# A nanobody against a Pseudomonadota sulfurtransferase

The nanobody covered a sulfurtransferase surface of mixed character. A helix and a neighbouring loop offered aromatic and aliphatic side chains, while an adjoining cluster of arginines offered positive charge. All structures and binding effects described here came from computational prediction, not laboratory measurement.

Target sequence: MTGHFAGDVSPQQAWQRLSDTPDAVLLDVRTKAEWVFVGGPDLGGLGRTVVQIEWQTFPGLARNPAFVEDVRARGVATSRPVYVICRSGVRSRAAAEALAEVGYTTHNVADGFEGQLDAAGHRGVGGWRAAGLPWKQT

Starting nanobody: EVQLVESGGGLVQPGGSLRLSCAASGYAFRYYTIGWYRQAPGKGREFVAAIFAPRIISYADSVKGRFTISRDNSKNTVYLQMNSLRAEDTAVYYCAALDFDYPGERYWGQGTQVTVSS

The two are predicted to dock like this:
């Protein structure tokens, strides 16, 4: 099966597609540090969970050499559409392209969870959280 | 872009203590992981400790239990409390800011010398 990177989707589009497609996966590729401190998307209202696999690991931010294997080990079959999210869309685009090369159909969630930095150096204009989509912090 | 300035180095006897500070400038400080690295003469830089948040901390095995990293976002400063210092802790200590999105774009301070000698 040939993989395909299908490009960017907005957080709202990703939410709608996850809602409409039970097999679709939201894959959060941020560090464990970010999952713990910043929080992340919450699919509990859909009866589902976010798959969390680090693309790069805290503290040194080295690339996870087992990334693809870790995704497969979580039961993410190549037949499942994958929506990849990170902080601002940078890491998730790289991860989506890497998964596409090995047979996945992938989308990048534009602006990620927290959004890009604005001109004043703040996040929060774009992204999953700014879109008002369900999220949690523990 | 973040600029970092280390301070607090000096000469100390074995078993002594020092507290290093890493003062950051820049409005995005809270979004970086701040780490301490050290470089002894003739060696490469080695990881010492890193902090993203008060409970999101990592230490190198060689310093665990002796060094404590902490972060004060109101002062844009990270601290490294170094206790029970040993001769092998002698090095230039650098702080670094690491961006999760662009880990190859590390921002380094100029370093502060720590010398442990009797």
């Amino acid at each position: 099966m040939t993989g395909h990177f299908a490009g960017d989707v907005s957080p709202q589009q990703a939410w709608q597609r996850l809602s409409d497609t039970p097999d679709a996966v939201l894959l959060d590729v941020r560090t464990k540090a970010e999952w713990v401190f910043v929080g992340g998307p919450d699919l509990g209202g859909l009866g589902r969970t976010v798959v969390q696999i680090e693309w790069q690991t805290f503290p040194g931010l080295a690339r996870n050499p087992a990334f693809v294997e870790d995704v497969r080990a979580r039961g993410v079959a190549t037949s499942r559409p994958v929506y990849v999210i990170c902080r601002s869309g940078v890491r998730s685009r790289a991860a989506a392209e890497a998964l596409a090369e090995v047979g996945y159909t992938t989308h990048n969630v534009a602006d990620g969870f927290e959004g890009q930095l604005d001109a004043a150096g703040h996040r929060g204009v774009g992204g999953w959280r700014a879109a008002g989509l369900p999220w949690k912090q523990t | 872009e973040v600029q970092l300035v280390e301070s607090g180095g000096g000469l100390v006897q074995p078993g002594g203590s020092l507290r290093l500070s890493c003062a950051a400038s820049g409005y995005a400080f809270r979004y970086y992981t701040i780490g301490w690295y050290r470089q002894a003469p003739g060696k490469g830089r080695e990881f010492v400790a890193a902090i993203f948040a008060p409970r999101i901390i990592s230490y190198a095995d060689s310093v665990k239990g002796r060094f404590t990293i902490s972060r004060d976002n109101s002062k844009n400063t990270v601290y490294l409390q170094m206790n029970s210092l040993r001769a092998e802790d002698t090095a230039v200590y650098y702080c670094a800011a690491l961006d999760f999105d662009y880990p190859g774009e590390r921002y380094w301070g100029q370093g502060t010398q720590v010398t442990v000698s009797s």

Residues are numbered sequentially along each chain, without an antibody numbering scheme. At the start, the binder's CDR2 lay against target A33, F37 and F58, while CDR1 and CDR3 between them reached target R87, R91 and R123.

## Round 1: F100->L + D101->V

In CDR3, F100 lay against target T31, E34, L61 and R91. Its neighbour D101 formed salt bridges with target R87 and R91 and a hydrogen bond to S88. With F100->L + D101->V, the binder was predicted to bind far more weakly than the starting design.

No reliable binding arrangement emerged. Removing a carboxylate from between arginines was plausibly costly, though the replacements were not separated.

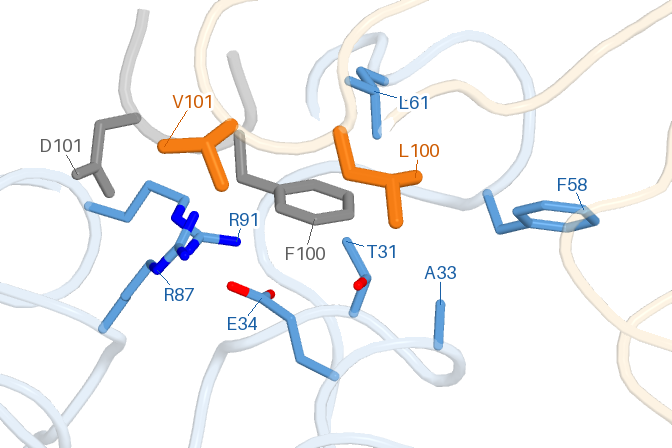
F100->L + D101->V near target E34, L61, R87 and R91, with old side chains gray, new ones orange and target residues blue. In every panel, a dashed line is a polar contact in that particular model; the description keeps to bonds found in a majority of the models.

## Round 2: R106->W

R106, in CDR3, donated a hydrogen bond to the backbone of target G60. As for R106->W, the binder ended up with much worse predicted binding.

Its position on the target became uncertain. A rigid indole probably could not reproduce the reach and bonding geometry of arginine.

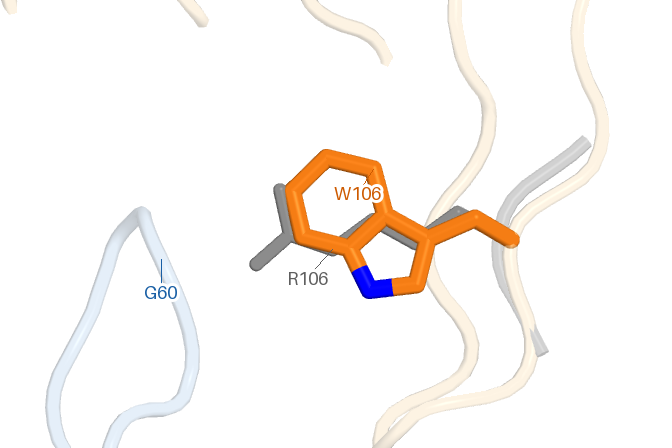
R106->W beside target G60.

## Round 3: F100->V

This replacement removed the CDR3 ring lying against target T31, E34, L61 and R91, leaving binder D101 intact. Predicted affinity for F100->V was compromised.

The complex could not be modelled with confidence. Valine, short and branched near the backbone, may have been unable to span the site.

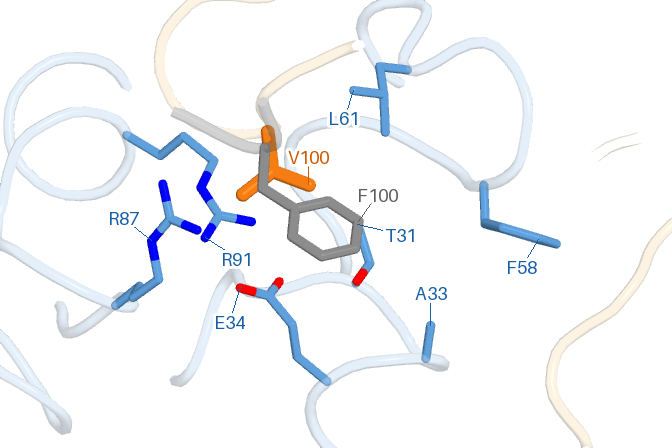
F100->V among target T31, E34, L61 and R91.

## Round 4: A50->S

A50, in CDR2, only grazed target F58 and P59. When A50->S was evaluated, the binder was expected to bind about as strongly as the starting design, which was retained.

Serine stayed equally peripheral. Binder F100 gained contact with target F58 while binder T33 lost it, suggesting a minor rearrangement with no net benefit.

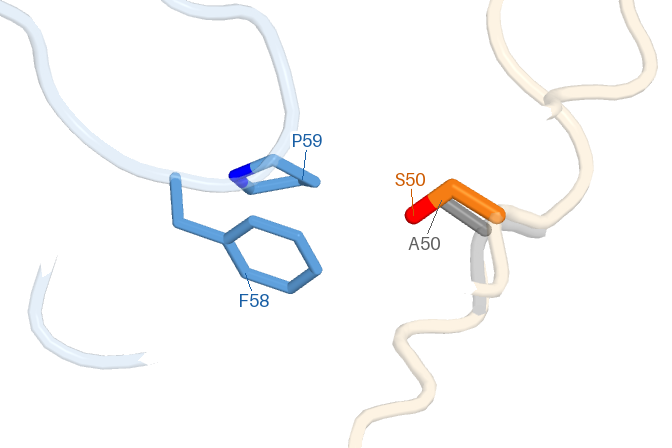
A50->S beside target F58 and P59.

## Round 5: A50->F + P103->A

Binder A50 sat at the fringe of target F58 and P59, and P103 in CDR3 rested on target Q56 and L61. With A50->F + P103->A, modelled binding ended up far worse.

No dependable placement was found. The ring may have crowded the target loop, or losing proline may have loosened CDR3.

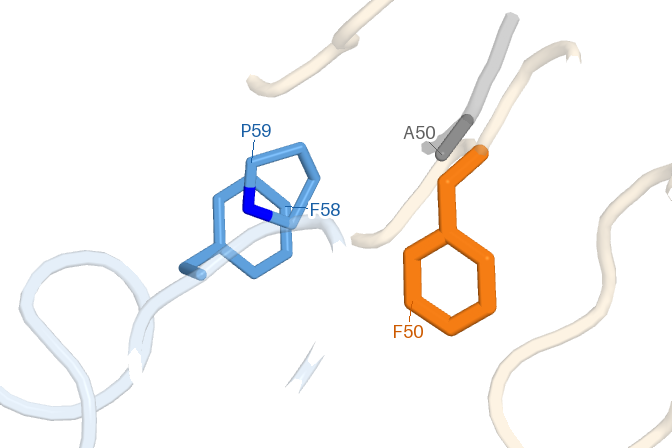
A50->F beside target F58 and P59.

## Round 6: F100->Q + Y102->V

Binder F100 touched target T31, E34, L61 and R91, while binder Y102 covered target V90. Computed affinity for F100->Q + Y102->V was essentially unaltered, and the pair was not adopted.

Glutamine retained contact with target E34, L61 and R91, including the backbone hydrogen bond to R91, whereas valine found no lasting partner. Binder D101 gained a salt bridge to target R123 but left V90, and binder P103 left target L61. Neither ring seemed indispensable, perhaps because glutamine was long enough and the new bridge offset lost packing.

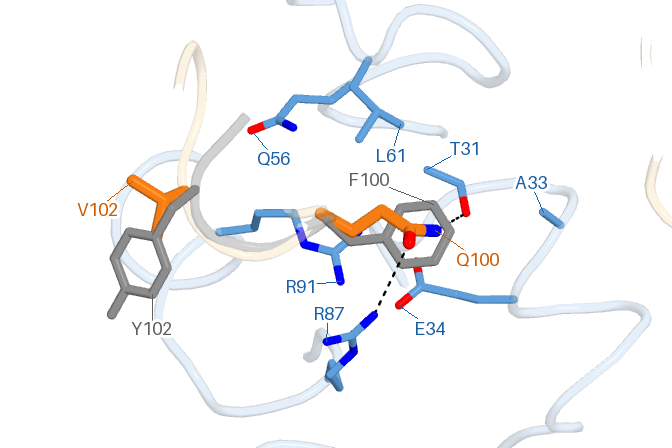
F100->Q + Y102->V near target E34, L61 and R91.

## Round 7: Y27->F + F52->Y

Y27 in CDR1 touched target G121, and F52 in CDR2 nestled among target A33, F37, V38 and F58. Carrying Y27->F + F52->Y, the binder was predicted to bind more strongly and became the best design so far.

Binder F27 had no persistent contact, and Y52 kept target A33, F37 and F58 but lost V38. These contacts did not explain the gain, and neither replacement could be credited alone.

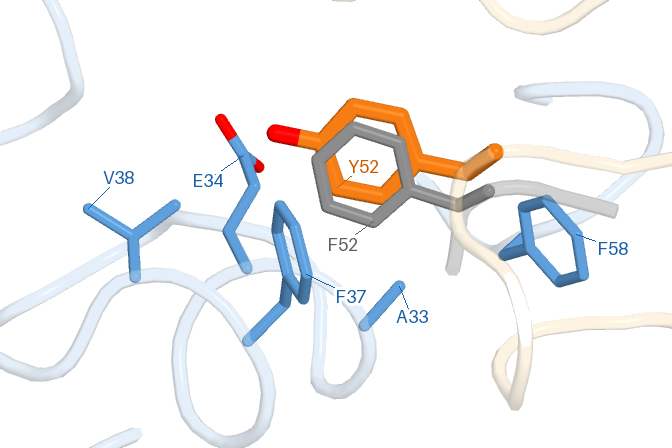
F52->Y among target A33, F37, V38 and F58.

## Round 8: Y31->S

Y31, in CDR1, lay against target L117 and R123. It also made a backbone hydrogen bond to target R87 and bonded to the main chain of R123. As for Y31->S, predicted binding ended up far worse than for the best design so far.

The nanobody had no well-defined placement. Serine was probably too short to provide tyrosine's packing or deliver a hydroxyl to the same spot.

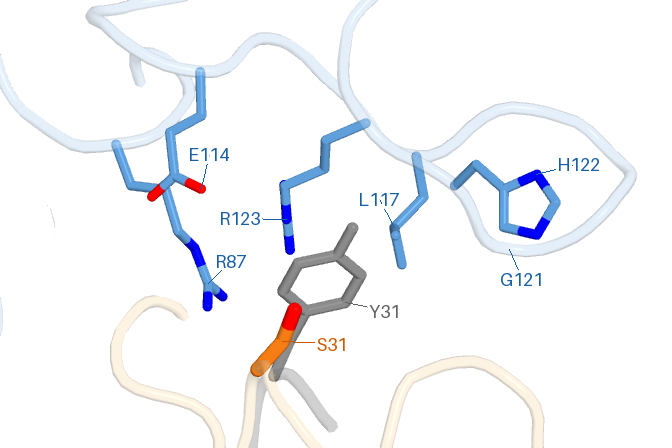
Y31->S near target R87, L117 and R123.

## Round 9: Y52->Q + I56->L

In CDR2, Y52 contacted target A33, F37 and F58, and I56 contacted target A33, V36 and F58. Expected affinity for Y52->Q + I56->L was severely compromised.

The resulting complex was too uncertain to interpret. A flexible amide may have suited this nonpolar patch poorly, but leucine's different shape could also have been responsible.

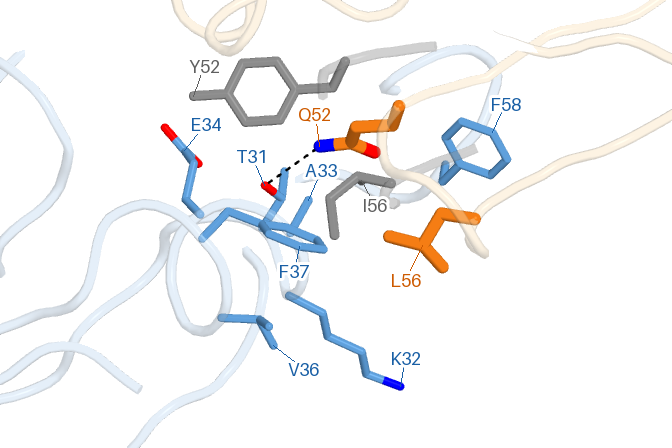
Y52->Q + I56->L near target A33, V36, F37 and F58.

## Round 10: Y31->E + D99->N

Binder Y31 engaged target R87, L117 and R123, while D99 in CDR3 formed a salt bridge with target R87. On evaluation, Y31->E + D99->N was predicted to bind far more weakly than the best design so far.

Glutamate formed salt bridges with target R87 and R123, and asparagine hydrogen-bonded to R87. Binder F100 also reached target R87, but binder A28 lost target L117. The new ion pairs apparently could not repay the combined loss of aromatic packing and the original bridge.

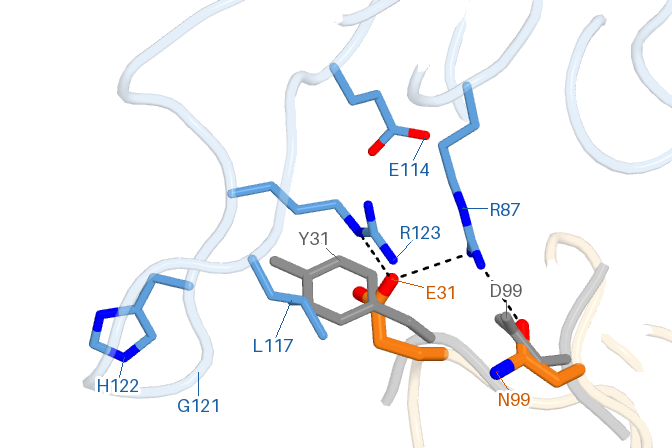
Y31->E + D99->N near target R87, L117 and R123.

## Round 11: Y31->F + Y102->F

Both replacements removed a hydroxyl. Binder Y31 had bonded to the backbone of target R123, and binder Y102 had leaned on target V90. With Y31->F + Y102->F, the binder ended up binding worse in the prediction.

Both rings kept their packing partners, and the backbone bond to target R87 survived. The hydrogen bond to target R123 vanished, making it the likeliest cause, although the paired change left this unproven.

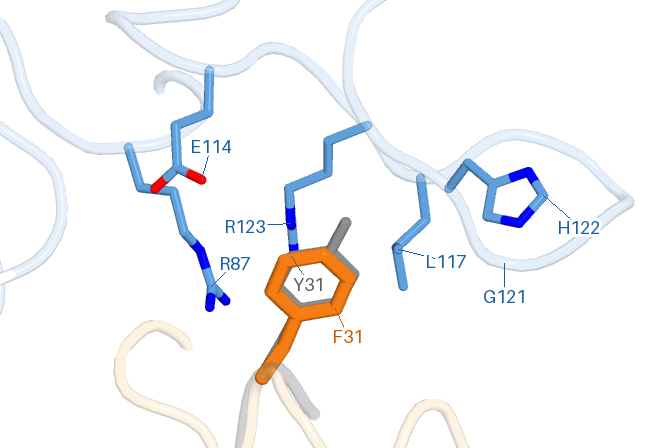
Y31->F near target R87, L117 and R123.

## Round 12: I57->N

I57, in CDR2, made only glancing contact with target F58. Predicted affinity for I57->N was improved, and the replacement was carried forward.

Asparagine was just as marginal to the interface, so the contacts offered no explanation. A polar residue may have better suited the loop's shape or solvent exposure.

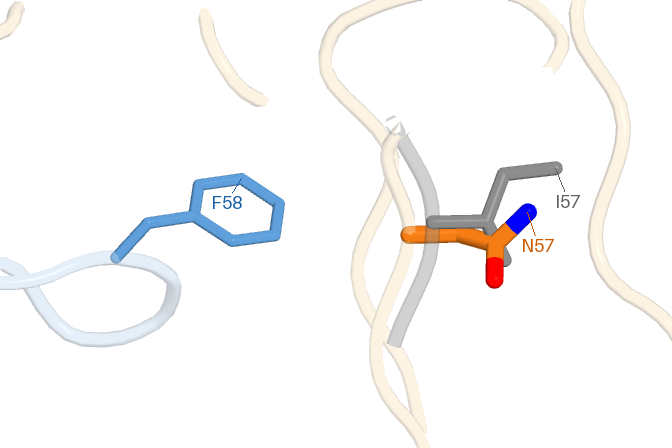
I57->N beside target F58.

## Round 13: L98->Y

L98, in CDR3, rested against target G60 and L61. The L98->Y binder was computed to bind much more weakly than the best design so far.

Tyrosine kept target L61 and added a hydrogen bond to the backbone of P59. However, binder Y31 lost its backbone bond to target R87, and binder Y52 lost target A33. The larger ring probably shifted the nanobody, disturbing the other loops.

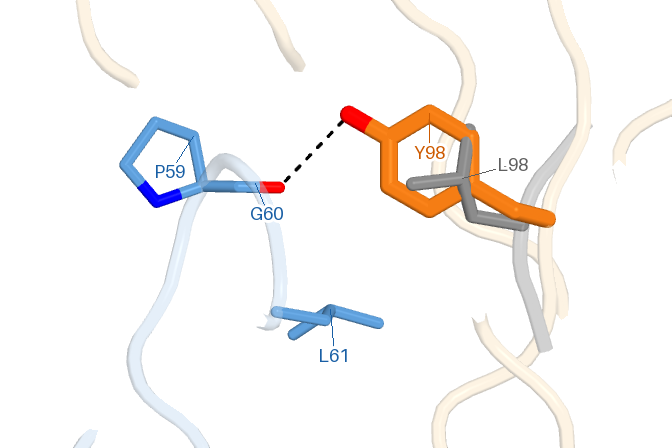
L98->Y beside target P59, G60 and L61.

## Round 14: I56->L

In the best design so far, I56 fitted against target A33, V36, F37 and F58. As for I56->L alone, expected binding ended up far worse.

No convincing complex was obtained. Because the isomers share size and nonpolar character, the position of the branch probably mattered. This replacement could by itself have accounted for the loss in round 9.

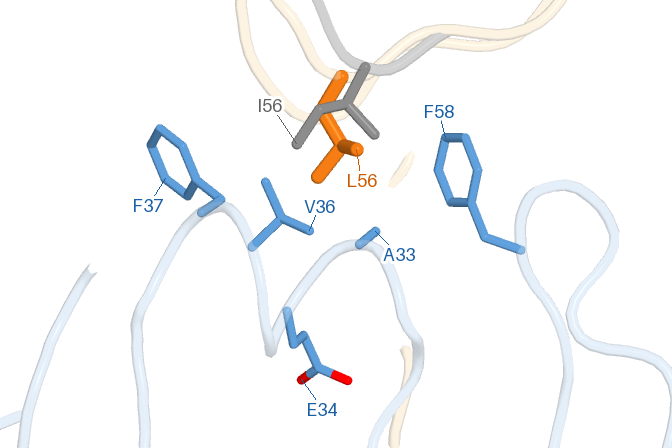
I56->L among target A33, V36, F37 and F58.

## Round 15: T33->I

Binder T33, in CDR1, touched target F58. Modelled affinity for T33->I was improved, and the replacement was kept.

Isoleucine retained target F58 and also reached L61. It preserved threonine's branching while exchanging the hydroxyl for a longer hydrocarbon arm, which likely complemented this hydrophobic loop better.

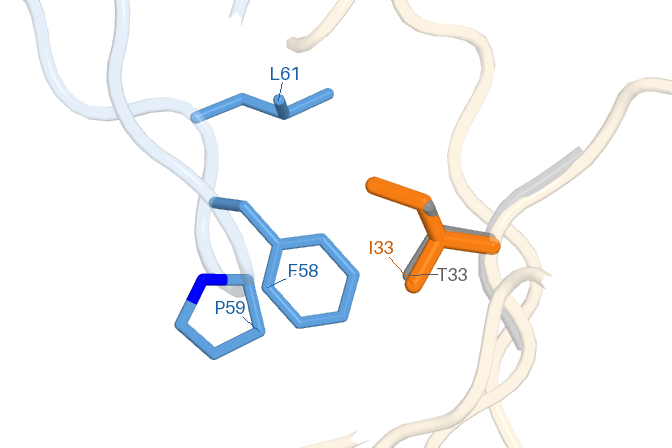
T33->I beside target F58, P59 and L61.

## The resulting design

The best design overall carried Y27->F + T33->I + F52->Y + I57->N. It was predicted to bind far better than the start, with a confidently modelled interface.

Final nanobody: EVQLVESGGGLVQPGGSLRLSCAASGFAFRYYIIGWYRQAPGKGREFVAAIYAPRINSYADSVKGRFTISRDNSKNTVYLQMNSLRAEDTAVYYCAALDFDYPGERYWGQGTQVTVSS

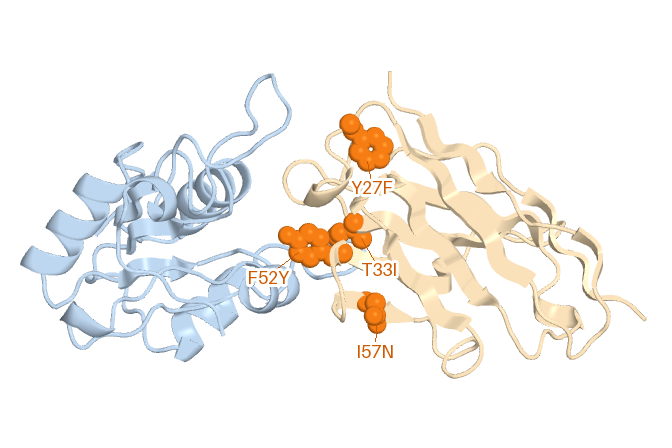
The whole final complex, with the target pale blue, the binder pale orange and side chains that differ from the start as orange spheres.

## What this target wants from a binder

On the target's nonpolar patch, the predictions favored closely fitted binder side chains: isoleucine at 33 and 56, an aromatic ring at 52 and leucine at 98. Toward the arginine cluster, they favored keeping binder Y31, for its ring and probably its hydroxyl, together with the acids D99 and D101, although each acid was only replaced as part of a pair. Binder R106 supplied a hydrogen bond to the target backbone.

Elsewhere the binder had more latitude. Position 50 accepted alanine or serine, 57 did better with asparagine, and 100 tolerated glutamine alongside valine at 102. The predictions argued against shortening 31 or 100, placing bulky rings at 98 or 106, and moving the branch at 56. They also disfavored new polar bonds that came at the expense of established contacts.